# Substitutions in a nanobody directed at a Fervidobacterium nuclease domain

The target is a PD-(D/E)XK nuclease domain-containing protein from Fervidobacterium, and the sequence used may represent just one domain of it. Its binding site lies mostly on β-strands, which present aliphatic and aromatic side chains among a few polar ones.

Target sequence: MLIENNGVAYIIELKVDKSAKEALEQIKERRYYEGFTSKKCYLIGVSIDSRLKNIKEWTYEVIEAK

Starting nanobody: QVQLQESGGGLVQSGGSLRLSCAASRNSPIAIVMGWYRQAPGNQRELVASIFVVGITNYVDSVKGRFTISRDIAENTVYLQMNSLNPEDTAVYYCKGLTLEGDRAVDYWGKGTQVTVSS

The two are predicted to dock like this:
Amino acid sequence: MLIENNGVAYIIELKVDKSAKEALEQIKERRYYEGFTSKKCYLIGVSIDSRLKNIKEWTYEVIEAK
Amino acid sequence: QVQLQESGGGLVQSGGSLRLSCAASRNSPIAIVMGWYRQAPGNQRELVASIFVVGITNYVDSVKGRFTISRDIAENTVYLQMNSLNPEDTAVYYCKGLTLEGDRAVDYWGKGTQVTVSS
């Protein structure tokens, strides 16, 4: 999922019953942010609990604009 | 600075409905999480409902099926539809937004709006 607002990009990856860190690492491994390097980017990994159908955890990393 | 403004509170009879709104200032960063909290006299402020930027919601058990949280990302606004209200829902309702500012997550709170449910 990509959201752009006020010159900032947010790249969000969801994983079901996996860690938020795994989701974040996939964003970095696949370089989903490569088209947005002129902007500040927040890479956001989200873990969803399939039983509760809610967010178990999330984590993020910032990549500054080049 | 992010400023949050609640509206829609008031006095309602038991069984009634209210819709709360909370708008962030237009130039504010998008909140990753927005939520509604409430505080009754003598109690701690408690989570009522939250909504993640991707649309996933969470509710406390006491409001499930009665309250619905929603948001308009483009307008940076969050709503709480409150149905089947009872006197135990009486509280000041606060909007909260969580934004990312570099490597810090930052919380912003509204000033609150009173909801009073009469028997």
């Amino acid at each position: 999922m990509l959201i752009e607002n006020n010159g900032v990009a947010y790249i969000i990856e969801l994983k079901v019953d996996k860690s938020a860190k795994e989701a974040l690492e996939q964003i970095k491994e696949r370089r989903y942010y490569e088209g947005f390097t002129s902007k500040k980017c927040y890479l956001i990994g989200v873990s969803i609990d399939s039983r509760l159908k809610n967010i178990k955890e999330w984590t993020y990393e910032v990549i500054e604009a080049k | 600075q992010v400023q949050l403004q609640e509206s829609g509170g008031g006095l309602v009879q038991s069984g009634g409905s209210l819709r709360l709104s909370c708008a962030a200032s237009r130039n504010s960063p998008i909140a990753i999480v927005m939520g509604w909290y409430r505080q009754a006299p003598g109690n701690q402020r408690e989570l009522v409902a939250s909504i993640f930027v991707v649309g996933i919601t969470n509710y406390v058990d006491s409001v499930k099926g009665r309250f619905t949280i929603s948001r308009d990302i483009a307008e940076n606004t969050v709503y709480l539809q409150m149905n089947s209200l009872n006197p135990e829902d009486t509280a000041v309702y606060y909007c909260k937004g969580l934004t990312l500012e570099g490597d810090r997550a930052v919380d912003y709170w509204g000033k609150g709006t009173q909801v009073t449910v009469s028997s």

Every structure and every effect on binding described here is predicted by computation, not measured. Residues are numbered sequentially along each chain, without an antibody numbering scheme. All substitutions are in the nanobody, and each variant is built from and compared with the best design so far, initially the starting sequence.

## 1. F52I and D103L

Together, F52I and D103L are predicted to be severely damaging. Phe52 in CDR2 originally rests against the target's Val46, Ile55 and Trp58, while Asp103 in CDR3 makes a backbone hydrogen bond to target Tyr60. The variant has no reliable binding pose. Losing a flat ring and exchanging a charge for a hydrophobic group could each contribute.

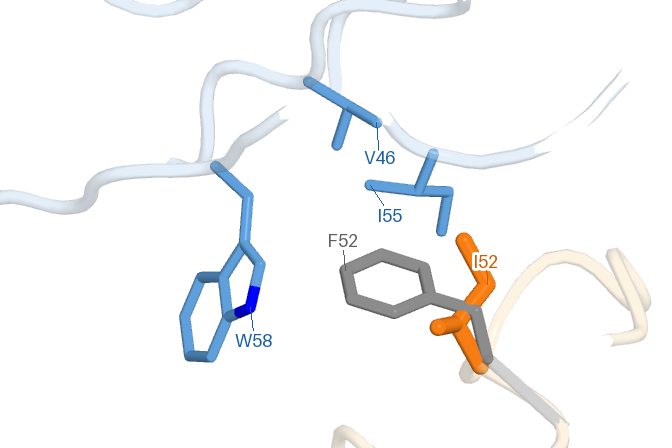
F52I overlaid on the earlier pose near target Val46, Ile55 and Trp58, with the old side chain gray, the new one orange and target residues blue. Only one of the repeated predictions is pictured each time, with dashes for its possible hydrogen bonds; some don't hold up in repeat predictions, and the text doesn't count them.

## 2. L100V and G102S

The prediction for L100V with G102S is severe damage. In CDR3, Leu100 contacts target Tyr42, Ile44, Trp58 and Tyr60, and Gly102 forms backbone hydrogen bonds to both tyrosines. The variant cannot be placed with confidence. Valine may be too short for this aromatic cluster, and serine may restrict a backbone shape that glycine permits.

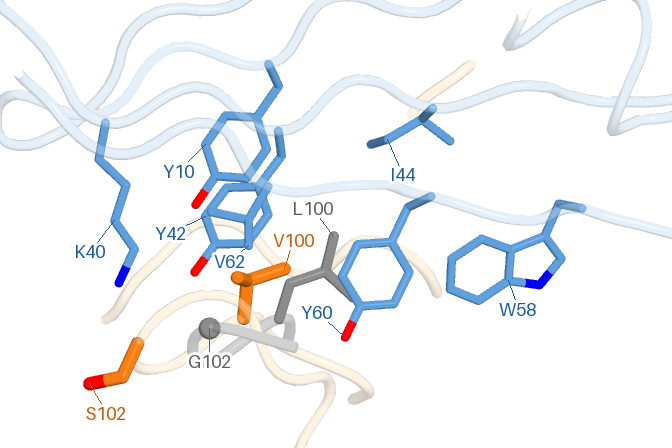
L100V and G102S overlaid on the earlier pose, with target Tyr42, Ile44, Trp58 and Tyr60.

## 3. I30R, T57S and G102M

Combining I30R, T57S and G102M is predicted to be highly damaging, leaving no dependable pose. Ile30 in CDR1 lies against target Asn5, and Thr57 in CDR2 only grazes target Asn54. A long, charged residue at position 30 or a side chain at the hydrogen-bonding Gly102 seems more disruptive than the small change at 57.

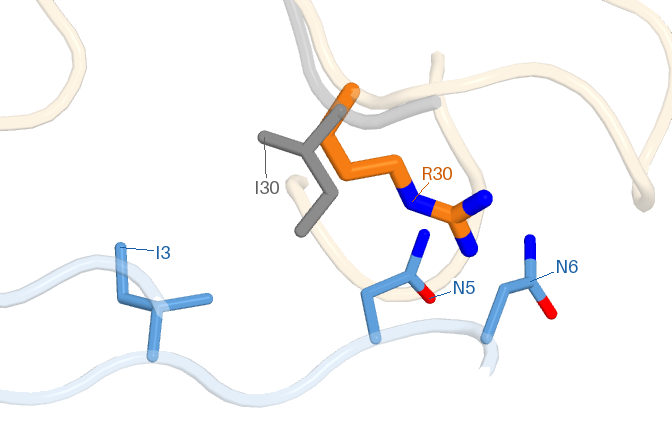
I30R superimposed on the earlier pose beside target Ile3, Asn5 and Asn6.

## 4. V33I and F52H

V33I with F52H is predicted to be advantageous. Val33 in CDR1 has no persistent target contact, but the longer isoleucine reaches target Trp58. His52 keeps only target Ile55 of phenylalanine's three partners. Elsewhere, nanobody Asn58 gains a hydrogen bond to target Asn54, while nanobody Val54 loses target Met1 and Ile12.

The new contacts may outweigh those lost, although neither substitution can be credited alone. This variant becomes the best design so far.

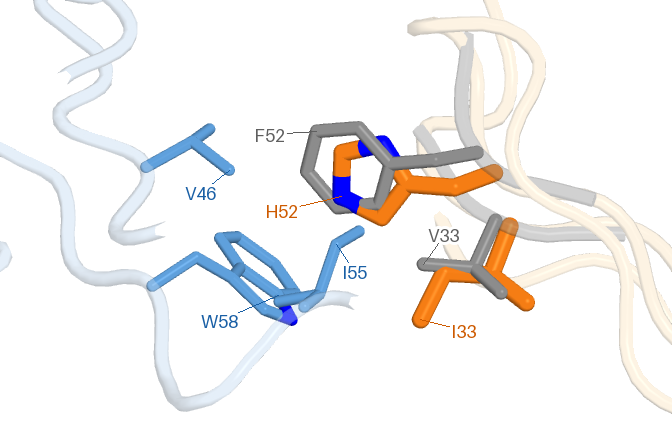
F52H and V33I with target Val46, Ile55 and Trp58.

## 5. V53S and E101R

Severe damage is predicted for V53S with E101R. Val53 in CDR2 lightly touches target Met1, Ile3 and Ile12, and Glu101 in CDR3 brushes target Tyr42. Such slight contacts do little to explain why no reliable pose remains. Placing a hydroxyl beside hydrophobic residues, or reversing a charge in CDR3, may be responsible.

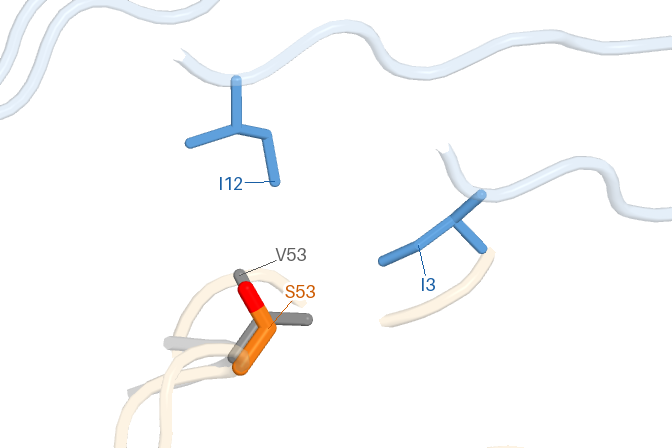
V53S overlaid on the earlier pose near target Ile3 and Ile12.

## 6. N27D and L100W

The pair N27D and L100W is predicted to be strongly damaging, and the binding pose becomes uncertain. Asn27 in CDR1 makes a backbone hydrogen bond to target Asn6, which aspartate could in principle retain. Tryptophan is much bulkier than Leu100 and may not fit among the target's Tyr42, Ile44, Trp58 and Tyr60.

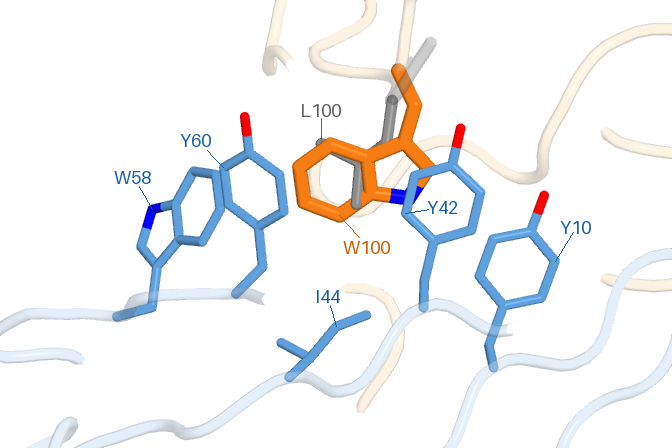
L100W among target Tyr10, Tyr42, Ile44, Trp58 and Tyr60.

## 7. I30G and I33V

I30G and I33V together are predicted to be severely damaging, with no credible pose. In the best design so far, Ile30 contacts target Asn5 and Tyr10, and Ile33 contacts target Trp58. Because the starting design accommodates Val33, the likelier cause is glycine, which removes the side chain at 30 and loosens CDR1.

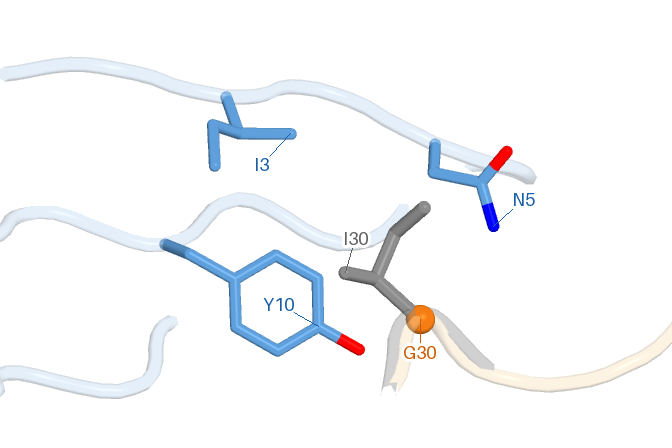
I30G superimposed on the earlier pose with target Ile3, Asn5 and Tyr10.

## 8. I33V and L100P

Pairing I33V with L100P is predicted to be highly damaging, and no pose can be trusted. Valine shortens the side chain that reaches target Trp58. Proline probably matters more: it lacks both leucine's reach into the aromatic cluster and an amide hydrogen, and it constrains the backbone where Leu100 hydrogen-bonds to target Tyr42.

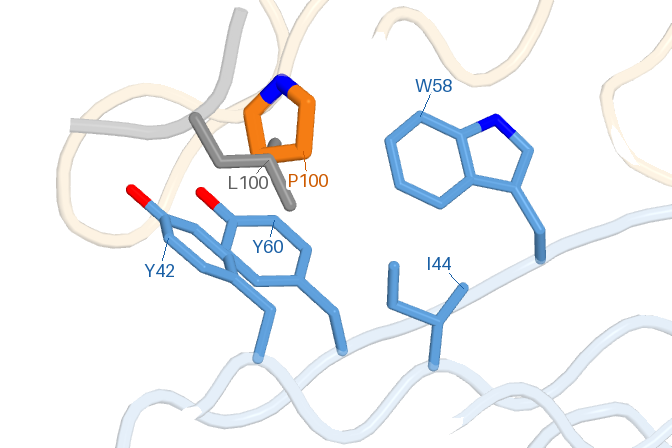
L100P with target Tyr42, Ile44, Trp58 and Tyr60.

## 9. I30N and G102W

For I30N with G102W, the predicted effect is severely damaging. Asparagine puts a polar amide where Ile30 meets target Asn5 and Tyr10. Tryptophan adds a large ring system where Gly102 bonds to target Tyr42 and Tyr60. Either change could account for the absence of a well-defined pose.

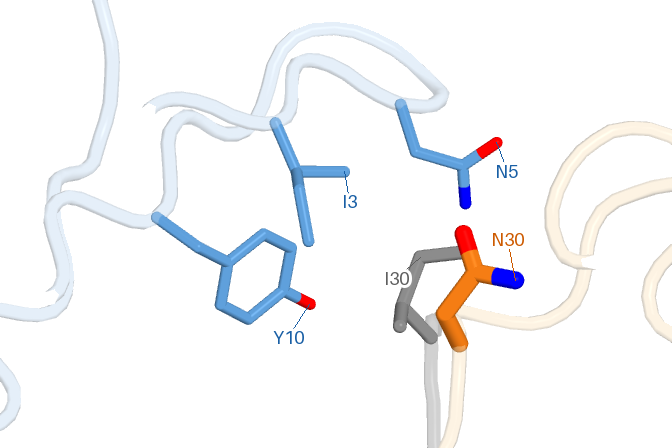
I30N overlaid on the earlier pose beside target Ile3, Asn5 and Tyr10.

## 10. S28F and I32E

S28F combined with I32E is predicted to be strongly damaging, leaving the pose unresolved. In CDR1, Ser28 makes backbone hydrogen bonds to target Asn5 and Asn6, while Ile32 lies against target Tyr10 and Trp58. Burying a carboxylate against these rings would probably be costly, and phenylalanine may crowd the asparagines.

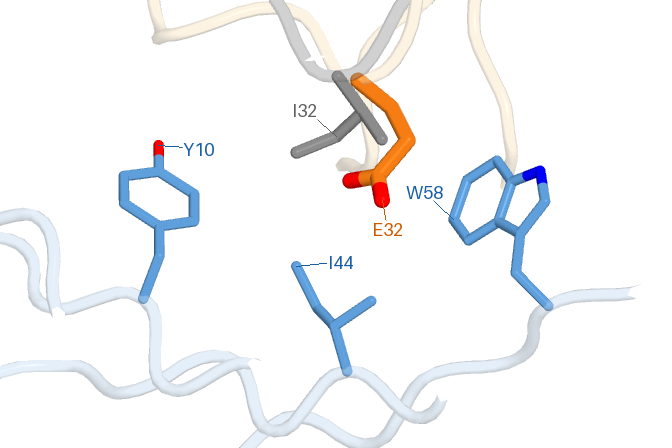
I32E superimposed on the earlier pose with target Tyr10, Ile44 and Trp58.

## 11. S28T and A105W

The substitutions S28T and A105W are predicted to be severely damaging, and the variant has no reliable pose. Threonine adds a branch where Ser28 bonds to target Asn5 and Asn6. Ala105 in CDR3 only skims target Tyr60, and a rigid indole may be difficult to fit there. The original contacts do not settle which matters more.

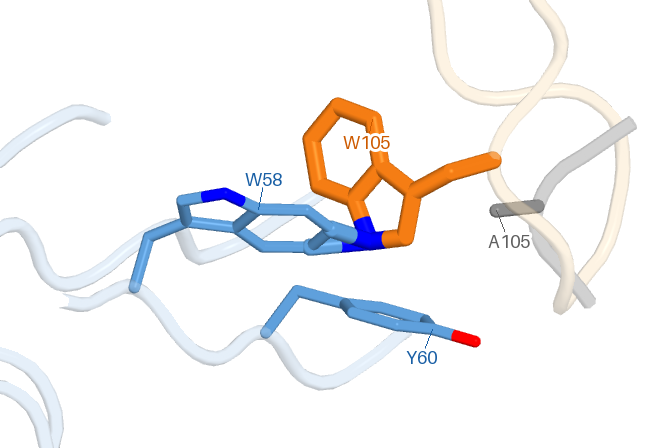
A105W beside target Trp58 and Tyr60.

## 12. L98S and E101I

L98S with E101I is predicted to be highly damaging. Leu98 in CDR3 rests on target Trp58, whereas serine makes no lasting contact. Ile101 brushes target Tyr42 just as glutamate does. Hydrogen bonds also disappear between nanobody Asn58 and target Asn54, and between nanobody Gly102 and target Tyr60. Lost hydrophobic support at position 98 plausibly unsettles the wider interface.

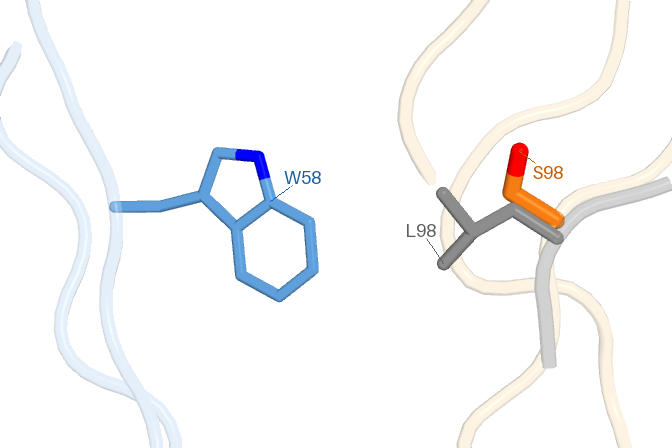
L98S next to target Trp58.

## 13. V53I and D103E

An advantageous effect is predicted for V53I with D103E. Where Val53 only grazes the target, isoleucine packs against its Ile3 and Ile12. Glu103 preserves both aspartate's charge and the backbone hydrogen bond to target Tyr60. Better filling of the aliphatic patch is a reasonable explanation, though the substitutions are not tested separately. Both are carried forward in the new best design so far.

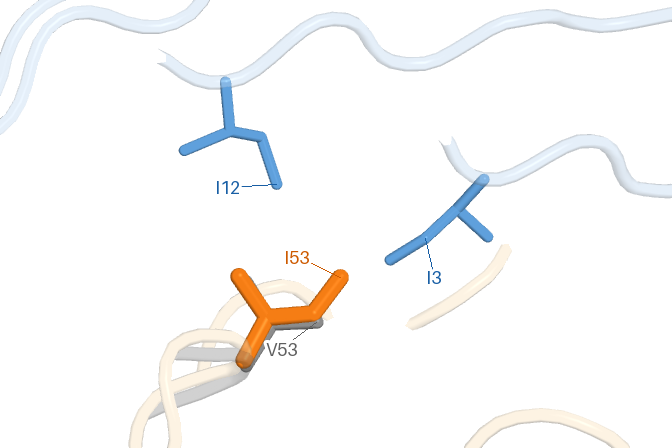
V53I with target Ile3 and Ile12.

## 14. H52A, V54F and R104I

Introducing H52A, V54F and R104I is predicted to be severely damaging, and no dependable pose emerges. Alanine removes the ring that meets target Ile55, and phenylalanine enlarges the CDR2 residue touching target Leu14. Isoleucine adds branching where Arg104 makes a backbone hydrogen bond to target Tyr60. A cavity, crowding or a distorted CDR3 could each contribute.

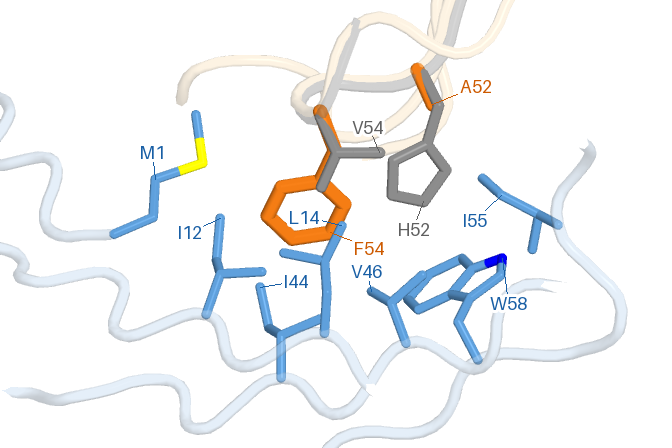
V54F and H52A overlaid on the earlier pose, with target Ile12, Leu14, Val46, Ile55 and Trp58.

## 15. N27T, P29S and I32F

The CDR1 combination N27T, P29S and I32F is predicted to be strongly damaging. Position 27 loses its light contact with target Asn6, and position 29 loses target Asn5 while still grazing Tyr10. Phe32 keeps target Trp58 but exchanges Tyr10 for Ile44.

Nanobody Val54 gains target Met1 and Ile12, and nanobody Ile56 gains target Ile48. However, Ile33 leaves target Trp58, and the bond from nanobody Asn58 to target Asn54 is lost. The larger ring or the missing proline may shift the loops, and the added contacts do not compensate.

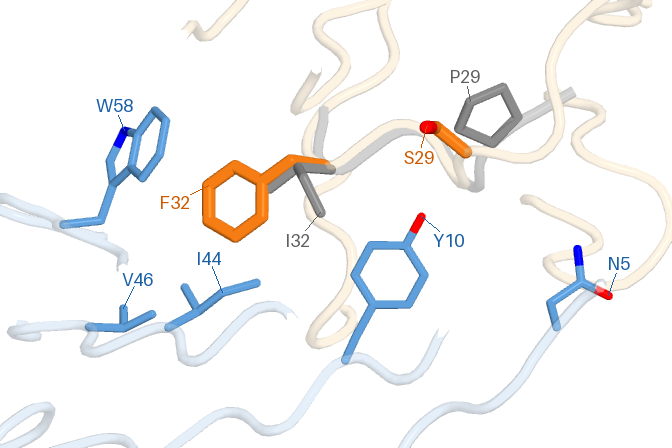
I32F and P29S with target Asn5, Tyr10, Ile44 and Trp58.

## 16. I53P and G102I

Predictions mark I53P with G102I as severely damaging, with no trustworthy pose. Proline replaces the side chain that fits against target Ile3 and Ile12, and may bend CDR2. Isoleucine could obstruct the close approach of Gly102 to target Tyr42 and Tyr60, a possibility shared by every replacement tried for this glycine.

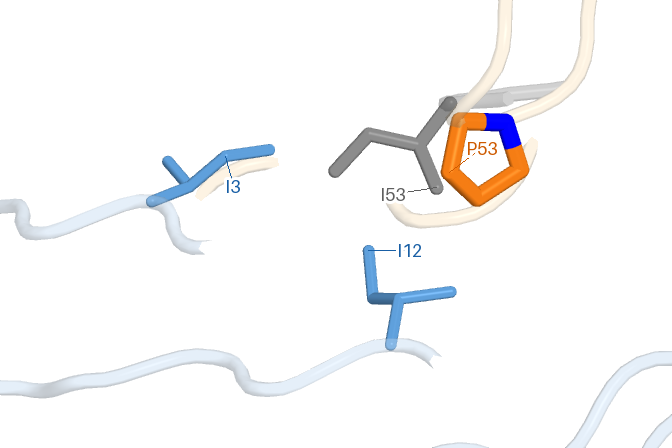
I53P superimposed on the earlier pose near target Ile3 and Ile12.

## 17. I32Y, L100I and R104L

I32Y, L100I and R104L are jointly predicted to be highly damaging, and the pose is uncertain. Tyrosine adds bulk against target Tyr10 and Trp58. Isoleucine moves the branch of Leu100 closer to a backbone that bonds to target Tyr42, and Leu104 removes a charge near target Tyr60. Hydrophobicity alone appears insufficient, although no single cause is isolated.

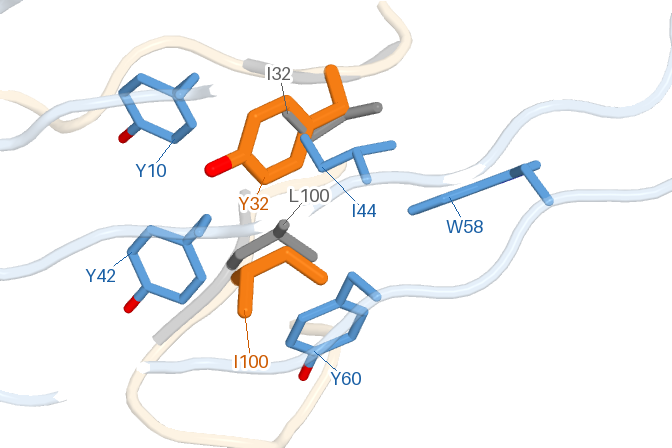
I32Y and L100I overlaid on the earlier pose, with target Tyr10, Tyr42, Ile44, Trp58 and Tyr60.

## 18. S28D, N58S and A105K

The combination S28D, N58S and A105K is predicted to be tolerated, with essentially no net change. Asp28 touches target Asn5 and Asn6 as lightly as serine now does. Ser58 loses the hydrogen bond to target Asn54, but Lys105 extends beyond alanine's reach to lie against target Trp58 and Tyr60.

Nanobody Arg26 gains a backbone hydrogen bond to target Asn6, Ile56 gains target Ile48, and Leu100 loses target Ile44. Gains and losses seem to balance, and the best design so far is retained.

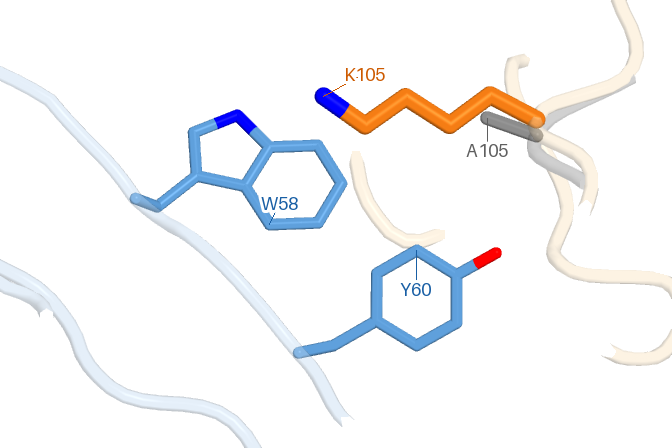
A105K beside target Trp58 and Tyr60.

## 19. I33T, T99V and A105R

Together, I33T, T99V and A105R are predicted to be advantageous. Thr33 gives up isoleucine's contact with target Trp58, and position 99 in CDR3 has no stable target contact before or after. Arg105 replaces alanine's glancing touch with packing against target Trp58 and Tyr60, and it hydrogen-bonds to the backbone of Trp58.

Arginine plausibly suits this surface because its flexible chain can follow the rings while its tip donates a hydrogen bond. Indirect benefits from the other substitutions remain possible, and all three are kept.

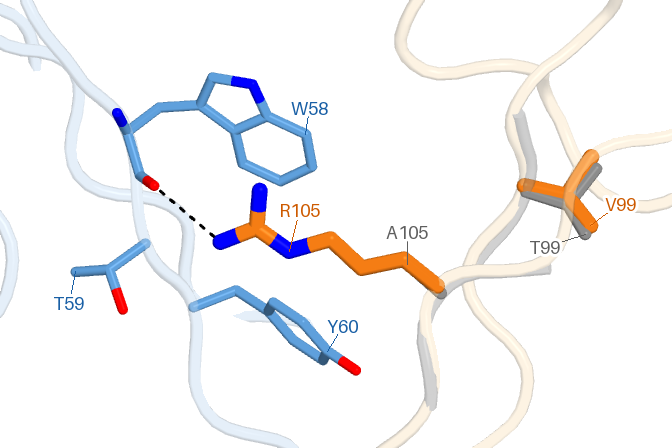
A105R and T99V with target Trp58, Thr59 and Tyr60.

## The resulting design

Variant 19 is the best design overall, with a confidently modelled interface and a large predicted advantage over the start. Its net substitutions are V33T, F52H, V53I, T99V, D103E and A105R.

Final nanobody: QVQLQESGGGLVQSGGSLRLSCAASRNSPIAITMGWYRQAPGNQRELVASIHIVGITNYVDSVKGRFTISRDIAENTVYLQMNSLNPEDTAVYYCKGLVLEGERRVDYWGKGTQVTVSS

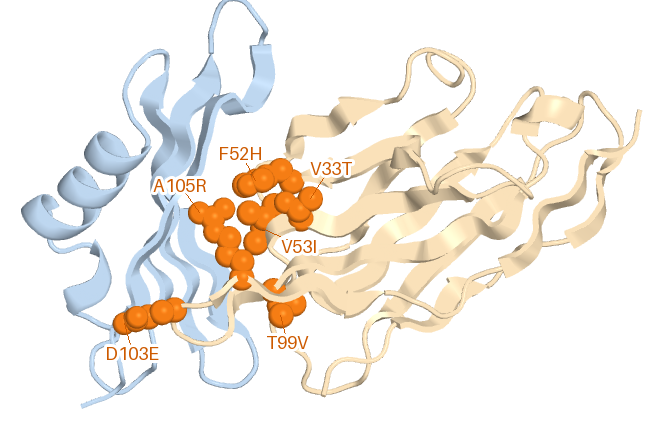
The whole final complex, with the target pale blue, the nanobody pale orange and side chains that differ from the start as orange spheres.

## What the predictions favor

The predictions favor medium-sized aliphatic side chains against the target's aromatic residues. Nanobody Leu100 meets target Tyr42, Ile44, Trp58 and Tyr60, Leu98 covers Trp58, Ile32 meets Tyr10 and Trp58, and Ile30 contacts Asn5 and Tyr10. Backbone hydrogen bonds from CDR3 positions 100 and 102 to 104 secure target Tyr42 and Tyr60. The preferred designs keep glycine at 102 and an acidic residue at 103. Position 105 accepts a long basic side chain, with arginine adding a hydrogen bond.

In CDR2, the favored pattern is histidine at 52 against target Ile55, isoleucine at 53 against Ile3 and Ile12, and valine at 54 against Leu14. Nanobody Ile56 contacts target Asn54 and Ile55, and nanobody Asn58 hydrogen-bonds to that asparagine. Framework Ile73 adds contact with target Ile3.

Since substitutions are always tested in groups, the cautions are inferences. The predictions argue against any side chain at 102, reshaping Leu100, charge or aromatic bulk at 32, removing the ring at 52, proline at 53, and replacing the hydrophobic residues at 30, 53 or 98 with polar ones.